Researcher: The target is a BLUF domain-containing protein from Caulobacterales, with this sequence: MTDPLARRGLYRLIYASRAADPAAIDETLRAVVASSIQNNRIDDITGFLAAGEGRFLQVLEGPGQTVAQAYERIGADPRHDEIVLIADGPAERRLFSDWNMGQRRLAAEDASALSEVGLEHFTPAGLDEERAIRLLSLLGARHLR

The starting design is a 63-residue minibinder: MSFLFQYVAEPFRRVVKSLKNLSEERLRELFNERAKEYHGRRKFAPEYLERNFRYFLDWVRSQ

Computed backbone of the complex, before any changes:
Amino acid sequence: MTDPLARRGLYRLIYASRAADPAAIDETLRAVVASSIQNNRIDDITGFLAAGEGRFLQVLEGPGQTVAQAYERIGADPRHDEIVLIADGPAERRLFSDWNMGQRRLAAEDASALSEVGLEHFTPAGLDEERAIRLLSLLGARHLR
Amino acid sequence: MSFLFQYVAEPFRRVVKSLKNLSEERLRELFNERAKEYHGRRKFAPEYLERNFRYFLDWVRSQ
């Protein structure tokens, strides 16, 4: 029997977290991005990281083992906490592949994107998979312009 | 399958048939204890937990 838990092929993982020091959110954002792609070939991990109101929402896409290792490194980083895994699983295709790791610091104009997923403030830990992907897609489109 | 399901299911692979007659509530207790062990500093969205519990239940019942 093929092991249904195999981690080969394309995988997607979405999590939310809280910056341990909101005053250092830009430095923390850069560090989380670096941890996401550390020690991987270009294009092994793709995704998007949104930051705002002291919180992060990130999607990681790539080979399952690579995503697992990236998530462990991210989870061990003391610069953020309250890590909530929103979704993970096999994926048919990349959704966030325009950059190794796109990133956006939320701004006032992003209020409409938050509204579309039922949020008044950036509190991504309460999102389900569908709404998290929708929000990241909306923010990713604004990032690319 | 998700990373959580993999962690939860692993210790039961050889004995899953012994779980088949347990109630859904008892199986949820077992699942939640394993998910808590996996938790560390991490938490899970409620929908994610529920979906993975349903996978665990279906897996047990299909044996």

How does it sit on the target?

Modeller: Binder Phe3, in the first helix, rests against target Tyr11, Leu13 and Ala68. A binder loop runs along a target strand, with Lys43 and Ala45 making backbone hydrogen bonds in the stretch from target Ile83 to Leu85. Binder Tyr48 lies across target Leu85 through Asp88, while binder Arg42 and Arg51 form salt bridges with target Glu72 and Glu129, respectively. All structures and effects here are computed predictions, not measurements.

Researcher: What does F3P/F5L/Y48F do to the interaction?

Modeller: It loosens the predicted interaction, so the starting design remains our baseline, the best so far. The variant cannot be placed reliably on the target. Proline lacks a backbone NH, which could disturb the bonds binder Phe3 makes to target Tyr11 and Asp88, and phenylalanine lacks the hydroxyl that links binder Tyr48 to Asp88. Binder Phe5 has no stable contact to lose. No single substitution can be blamed.

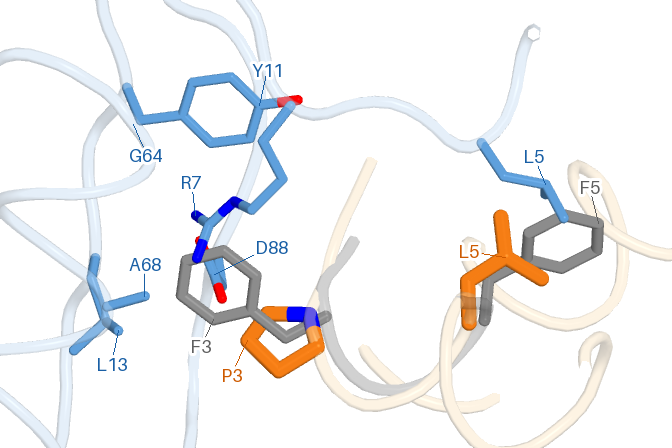
F3P/F5L near target Leu5, Tyr11, Leu13 and Asp88, with old side chains gray, new ones orange and target residues blue. These views use one predicted model apiece and draw its polar contacts as dashes; the discussion ignores those that don't recur across predictions.

Researcher: Where does F3I/R42Y land relative to the baseline?

Modeller: On par in the prediction, and it is not kept. Binder Ile3 trades target Tyr11, Leu13 and Ala68 for packing against Tyr71, Leu85 and Asp88. In the loop, binder Tyr42 gives up the salt bridge to target Glu72 but touches Gly75 and hydrogen bonds to the Tyr71 backbone. The gains may offset the losses.

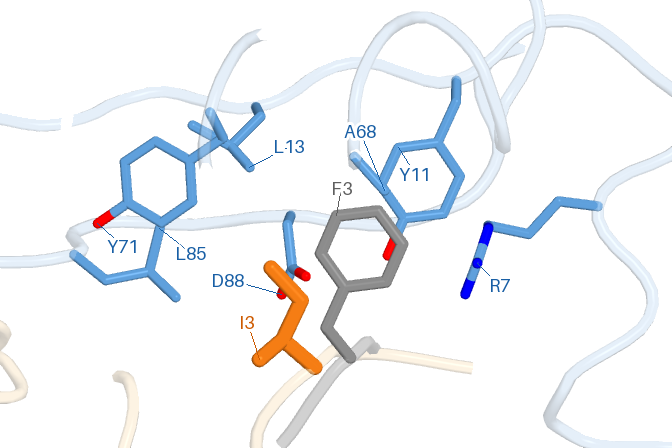
F3I among target Tyr11, Leu13, Tyr71, Leu85 and Asp88.

Researcher: Is binding gained or reduced with S2T/K43E?

Modeller: Predicted binding is gained, and this becomes the baseline. Binder Ser2 only grazes target Tyr11 and Asp88, whereas threonine, with its extra methyl, settles against Asp88. Binder position 43 reverses charge yet keeps its backbone bonds to target Ile83 and Leu85, which need no particular side chain. Either substitution could be responsible.

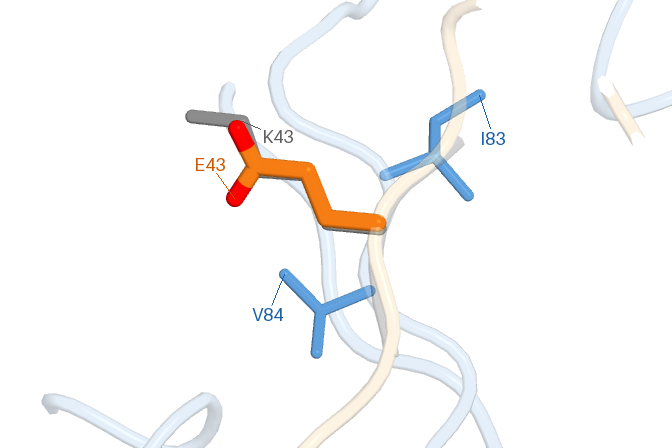
K43E beside target Ile83 and Val84.

Researcher: Is Y38F/E43Q/N52S deleterious to binding?

Modeller: No, it is predicted to be highly advantageous, and all three carry forward. Without its hydroxyl, binder residue 38 in the third helix begins to brush target Leu85. Binder Gln43 keeps the backbone pairing, and position 52 has no lasting contact either way. Elsewhere, binder Met1 and Phe5 gain target Pro4, and binder Phe3 gains Arg7 while losing its bond to Tyr11. Binder Thr2's packing and Arg42's salt bridge also go. These mixed shifts do not readily explain so large a gain.

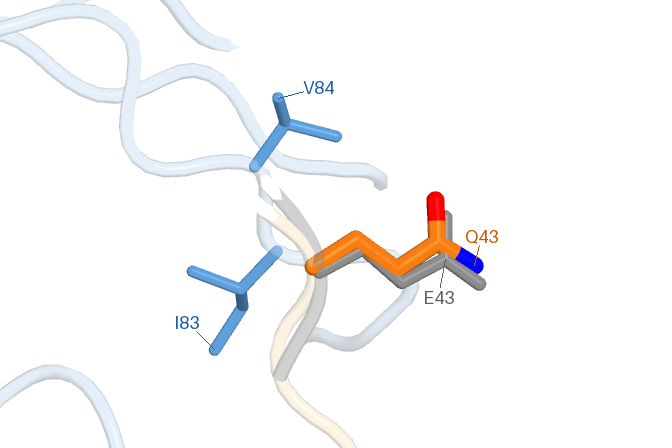
E43Q beside target Ile83 and Val84.

Researcher: What does F3L do to the interaction?

Modeller: It greatly loosens the modelled interaction, so Phe3 stays. Leucine retains target Arg7, Tyr11, Ala68 and Asp88 but no longer reaches Leu13 or Val67. Since this substitution comes alone, the cost belongs to position 3. The longer, flat ring probably fills this hydrophobic pocket in a way leucine cannot.

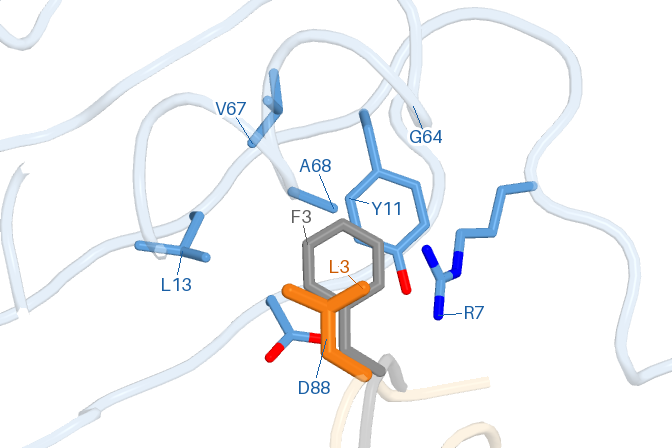
F3L among target Tyr11, Leu13, Val67 and Ala68.

Researcher: Where does T2S/A45S land?

Modeller: Far below the baseline in the prediction, and it is dropped. Binder residue 2 only skims target Asp88 in either form. Binder Ser45 keeps the backbone bond to target Leu85 but loses alanine's packing against Ile86. A hydroxyl may suit that nonpolar spot poorly, though the step does not separate the substitutions. Binder Met1 gaining target Pro90 and Arg42 regaining target Glu72 do not compensate.

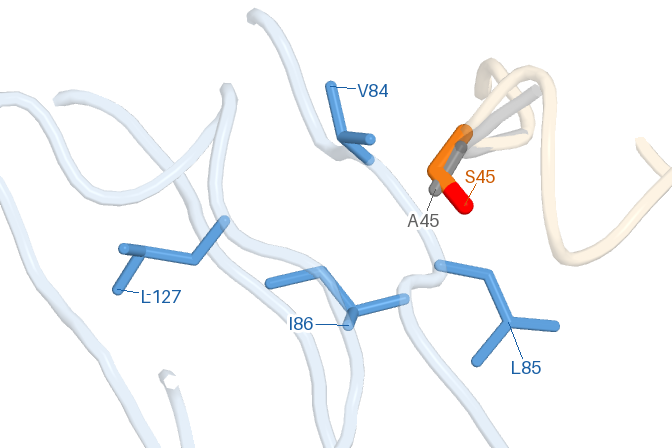
A45S near target Val84, Leu85, Ile86 and Leu127.

Researcher: Is binding gained or reduced with R42K/F44Y/E47Q?

Modeller: Computed binding is reduced, so the baseline stands. Binder Lys42 touches target Tyr71, Gly75 and Ile83 as arginine does, and binder Tyr44 still meets target Leu85. Binder Gln47 stays against target Asp128 while removing a close pairing of negative charges, which would ordinarily help. The contacts leave this decline unexplained.

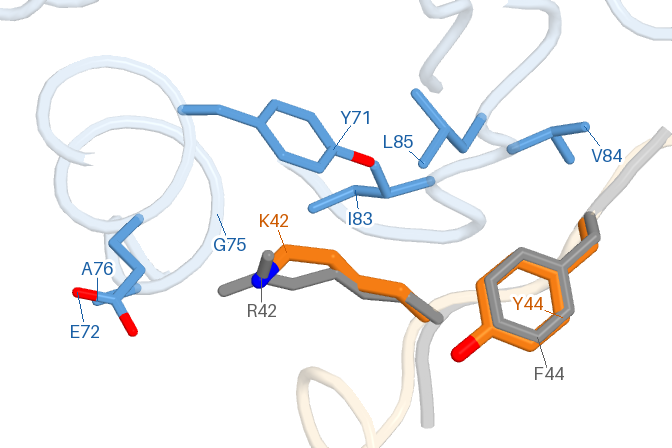
R42K/F44Y near target Tyr71, Glu72, Ile83 and Leu85.

Researcher: Is M1P/L57V deleterious?

Modeller: No, it is predicted to be neutral, and it is not adopted. Binder Pro1 keeps target Pro4 and adds Pro90, while binder position 57 in the fourth helix has no regular contact before or after. Binder Arg42 recovers its salt bridge and Gln43 meets target Val84, so extra contacts need not bring an advantage.

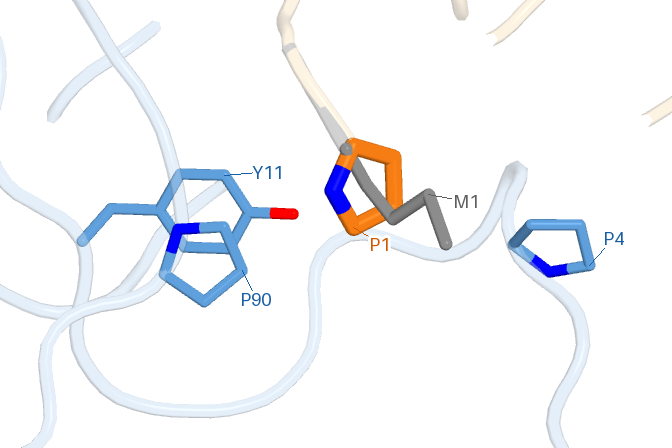
M1P near target Pro4, Tyr11 and Pro90.

Researcher: What does F44L do to the interaction?

Modeller: It tightens the predicted interaction and joins the baseline. Both side chains lie against target Leu85, so the differences appear elsewhere. Binder Phe38 now sits firmly on that same leucine, binder Phe3 reaches target Gly64, and binder Arg42 pairs with target Glu72, although Ala45 slips off target Ile86. The smaller leucine may let its neighbours settle while still covering the hydrophobic patch.

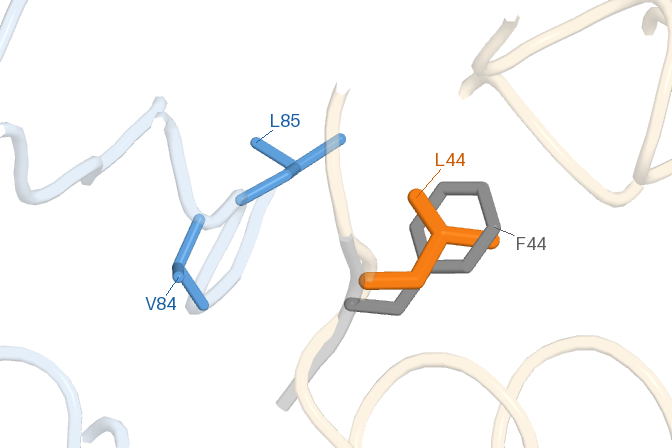
F44L beside target Val84 and Leu85.

Researcher: Where does F3Y/F5W/A45T land?

Modeller: Far below the baseline by prediction, so it is discarded. No dependable arrangement of the complex emerges. All three binder side chains grow: Phe3 in the pocket at target Leu13 and Val67, Phe5 against target Pro4 and Leu5, and Ala45 where the backbone pairs with target Leu85. Crowding or a buried hydroxyl is plausible, but neither is established.

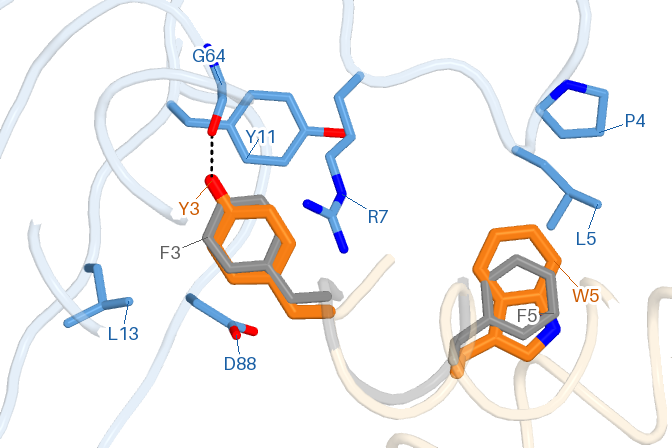
F3Y/F5W near target Pro4, Leu5, Tyr11 and Leu13.

Researcher: Is binding gained or reduced with A45K/Y48S?

Modeller: Predicted binding is sharply reduced, and neither is kept. Binder Tyr48 covers target Leu85 through Asp88 and hydrogen bonds to Asp88, whereas serine hardly reaches the strand. Binder Lys45 loses the backbone bond to target Leu85, instead touching Val84 and bonding to the backbones of Ala125 and Leu127. Binder Phe38 also leaves target Leu85. Losing this hold on the strand probably outweighs the new bonds, including those from binder Arg41 to target Gly75 and His80.

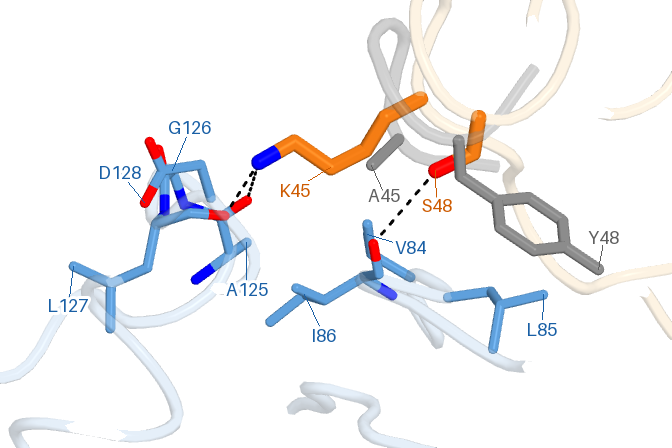
A45K/Y48S near target Val84, Leu85, Ile86, Ala125 and Leu127.

Researcher: Is F38Y deleterious?

Modeller: Yes, it is predicted to be, so Phe38 remains. Restoring the starting tyrosine turns firm packing against target Leu85 into glancing contact with Leu85 and Asp88. The hydroxyl seems to hinder the ring's approach to a nonpolar surface. That supports a contribution from Y38F earlier, though the binder's loop has changed since.

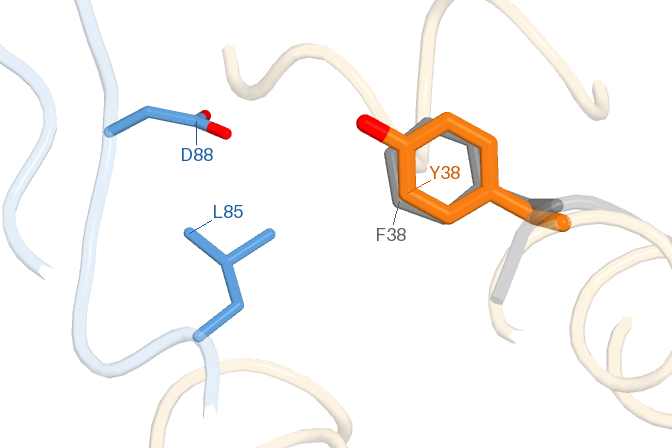
F38Y beside target Leu85 and Asp88.

Researcher: What does F3Y/R13E do to the interaction?

Modeller: It loosens the modelled interaction severely, and the baseline is unchanged. The variant's placement is too uncertain to read contacts from. In the baseline, binder Arg13 in the first helix forms a salt bridge with target Asp3 and leans on Leu5, so glutamate could replace attraction with repulsion. Binder Tyr3 would also bring a hydroxyl into a largely hydrophobic pocket. Either or both could matter.

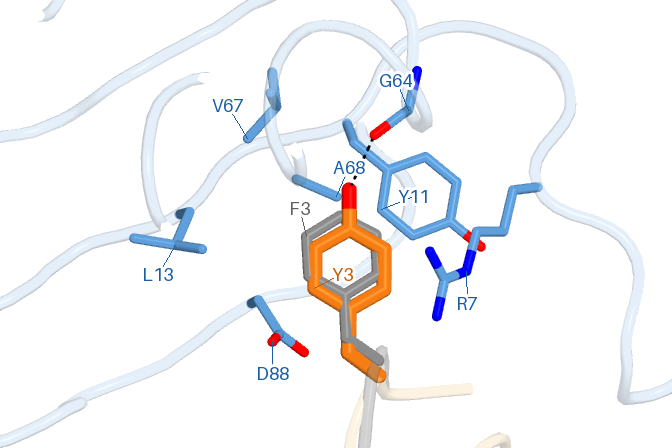
F3Y among target Tyr11, Leu13, Gly64, Val67 and Ala68.

Researcher: Where does F3S/L44I/Y48H land?

Modeller: Its predicted binding falls far below the baseline, and it is set aside. Binder Ser3 holds only target Asp88, vacating the pocket, and binder Ile44 merely grazes target Val84 and Leu85. Binder Phe5, Gln6 and Phe38 lose packing too. Binder His48 preserves tyrosine's contacts along the strand, which suggests, without proving, that the other substitutions cost more.

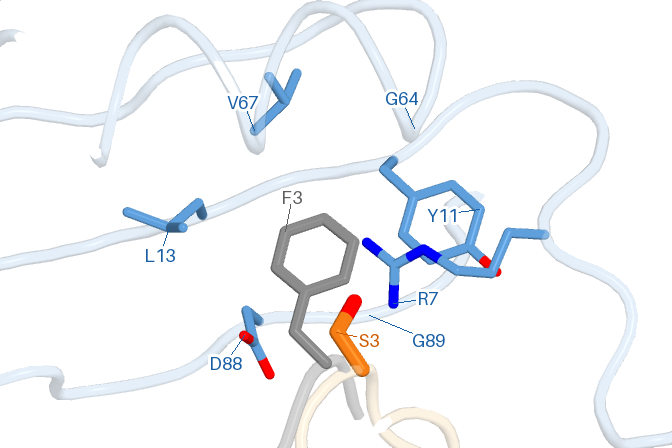
F3S near target Tyr11, Leu13, Val67 and Asp88.

Researcher: Is binding gained or reduced with T2V/R13E/L44G?

Modeller: It is expected to be greatly reduced, so nothing carries forward. There is no trustworthy bound structure. Binder Thr2 has little contact to lose, but R13E again reverses the charge facing target Asp3. Glycine at binder position 44 removes a side chain that covers target Leu85 and may make the loop too flexible. Their separate effects are unknown.

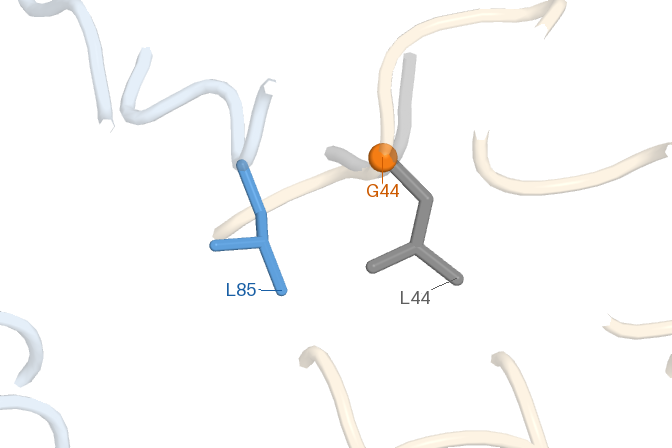
L44G beside target Leu85.

Researcher: Is E47Y deleterious?

Modeller: No, it is neutral in the prediction, and Glu47 stays. In this baseline, that fourth-helix glutamate has no persistent target contact. Tyrosine lies against target Ile86, Leu127 and Asp128 and hydrogen bonds to the backbone from Leu127 to Glu129. Why this brings no benefit is unclear; perhaps those bonds only replace ones to water.

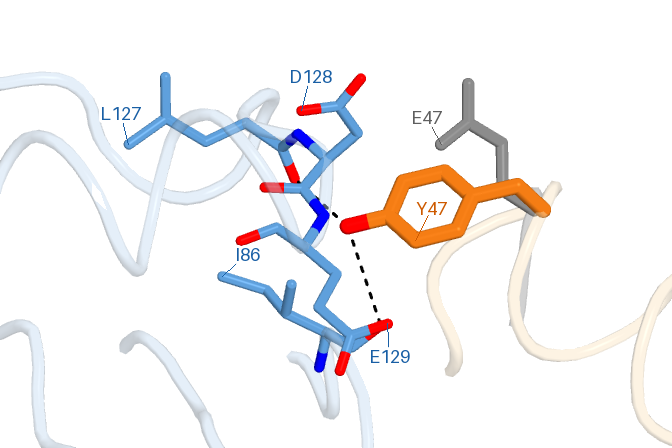
E47Y near target Ile86, Leu127, Asp128 and Glu129.

Researcher: What does M1S/E37V/H39A do to the interaction?

Modeller: It tightens the computed interaction and becomes the baseline. Binder Ser1 replaces methionine's packing against target Pro4 with a hydrogen bond to its backbone, while binder Gln6 loses its own bond there. Binder Ala45 regains target Ile86. Positions 37 and 39 in the binder's third helix make no consistent contact before or after, so any effect of theirs is probably indirect. The credit cannot be divided.

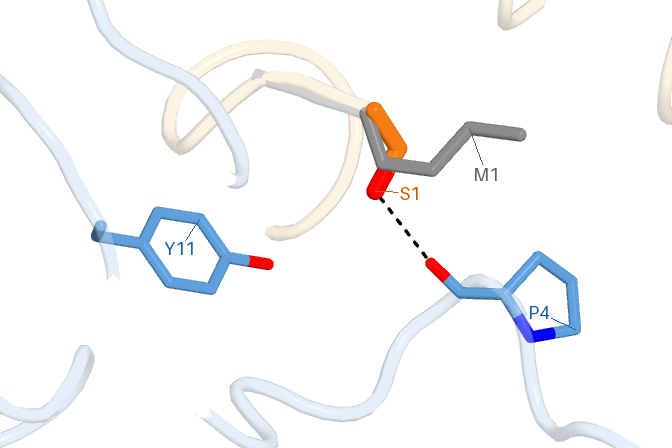
M1S near target Pro4 and Tyr11.

Researcher: Where does Q6L/R42V/Q43G land?

Modeller: Far below the baseline, as modelled, and it is not kept. Binder Leu6 touches target Leu5 and Arg7 but cannot reproduce glutamine's hydrogen bonds to Ala6, Arg7 and Tyr11. Binder Val42 retains target Ile83 while losing Tyr71 and the Glu72 salt bridge. Binder Gly43 keeps the backbone pairing but loses target Val84, and contacts around the binder's N-terminus rearrange. Thinning both regions at once may explain the drop.

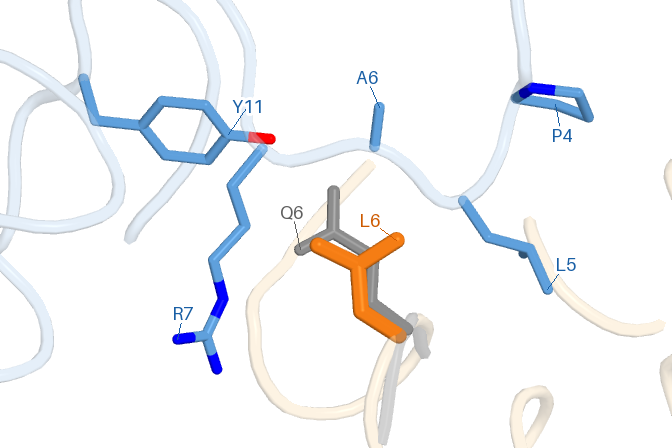
Q6L near target Leu5, Ala6, Arg7 and Tyr11.

Researcher: Is binding gained or reduced with F5Y/R13P/Y48I?

Modeller: Predicted binding is much reduced, and the baseline holds. With no reliable complex, the reasons are inferences. Binder Pro13 cannot form the salt bridge to target Asp3 and may kink the first helix. Binder Ile48 lacks both the ring that spans the target strand and the hydroxyl for Asp88, while binder Tyr5 adds polarity near target Pro4 and Leu5.

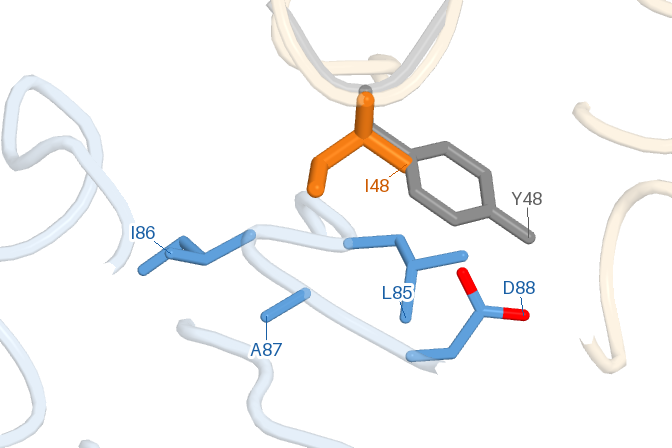
Y48I beside target Leu85, Ile86, Ala87 and Asp88.

Researcher: Which design is best overall?

Modeller: The one carrying M1S/S2T/E37V/Y38F/H39A/K43Q/F44L/N52S. It is predicted to bind far better than the start, with a confidently modelled interface. Its sequence is: STFLFQYVAEPFRRVVKSLKNLSEERLRELFNERAKVFAGRRQLAPEYLERSFRYFLDWVRSQ

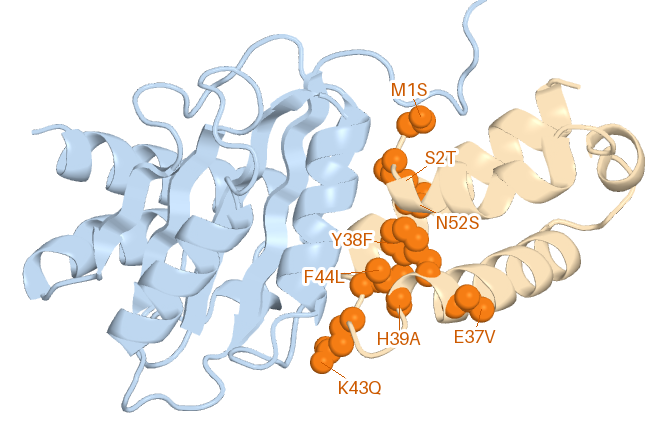
The whole final complex, with the target pale blue, the binder pale orange and side chains that differ from the start as orange spheres.

Researcher: What does this target want from a binder?

Modeller: The predictions favor phenylalanine at binder position 3, in the pocket lined by target Tyr11, Leu13, Val67 and Ala68. Leucine alone is much poorer. Proline, serine and tyrosine appear only in losing combinations, while isoleucine breaks even alongside R42Y in the starting design.

Along the target strand, they favor backbone pairing through binder residues 43 and 45, with a small alanine at 45. Target Leu85 is best covered by nonpolar binder Phe38 and Leu44, which beat tyrosine and phenylalanine, respectively, in single substitutions. Binder Tyr48 adds a ring across the strand and a hydrogen bond to target Asp88.

Around that core, the favored design has Phe5 against target Pro4 and Leu5, a hydrogen-bonding Gln6, and arginines at 13, 42 and 51 facing target Asp3, Glu72 and Glu129. That evidence comes from combined substitutions, and Arg51 is never varied. The predictions argue against emptying the pocket, stripping side chains that cover the strand, placing proline in the first helix or facing target Asp3 with an acid. Extra contacts at the margins, such as those of binder Tyr47, bring no assured gain.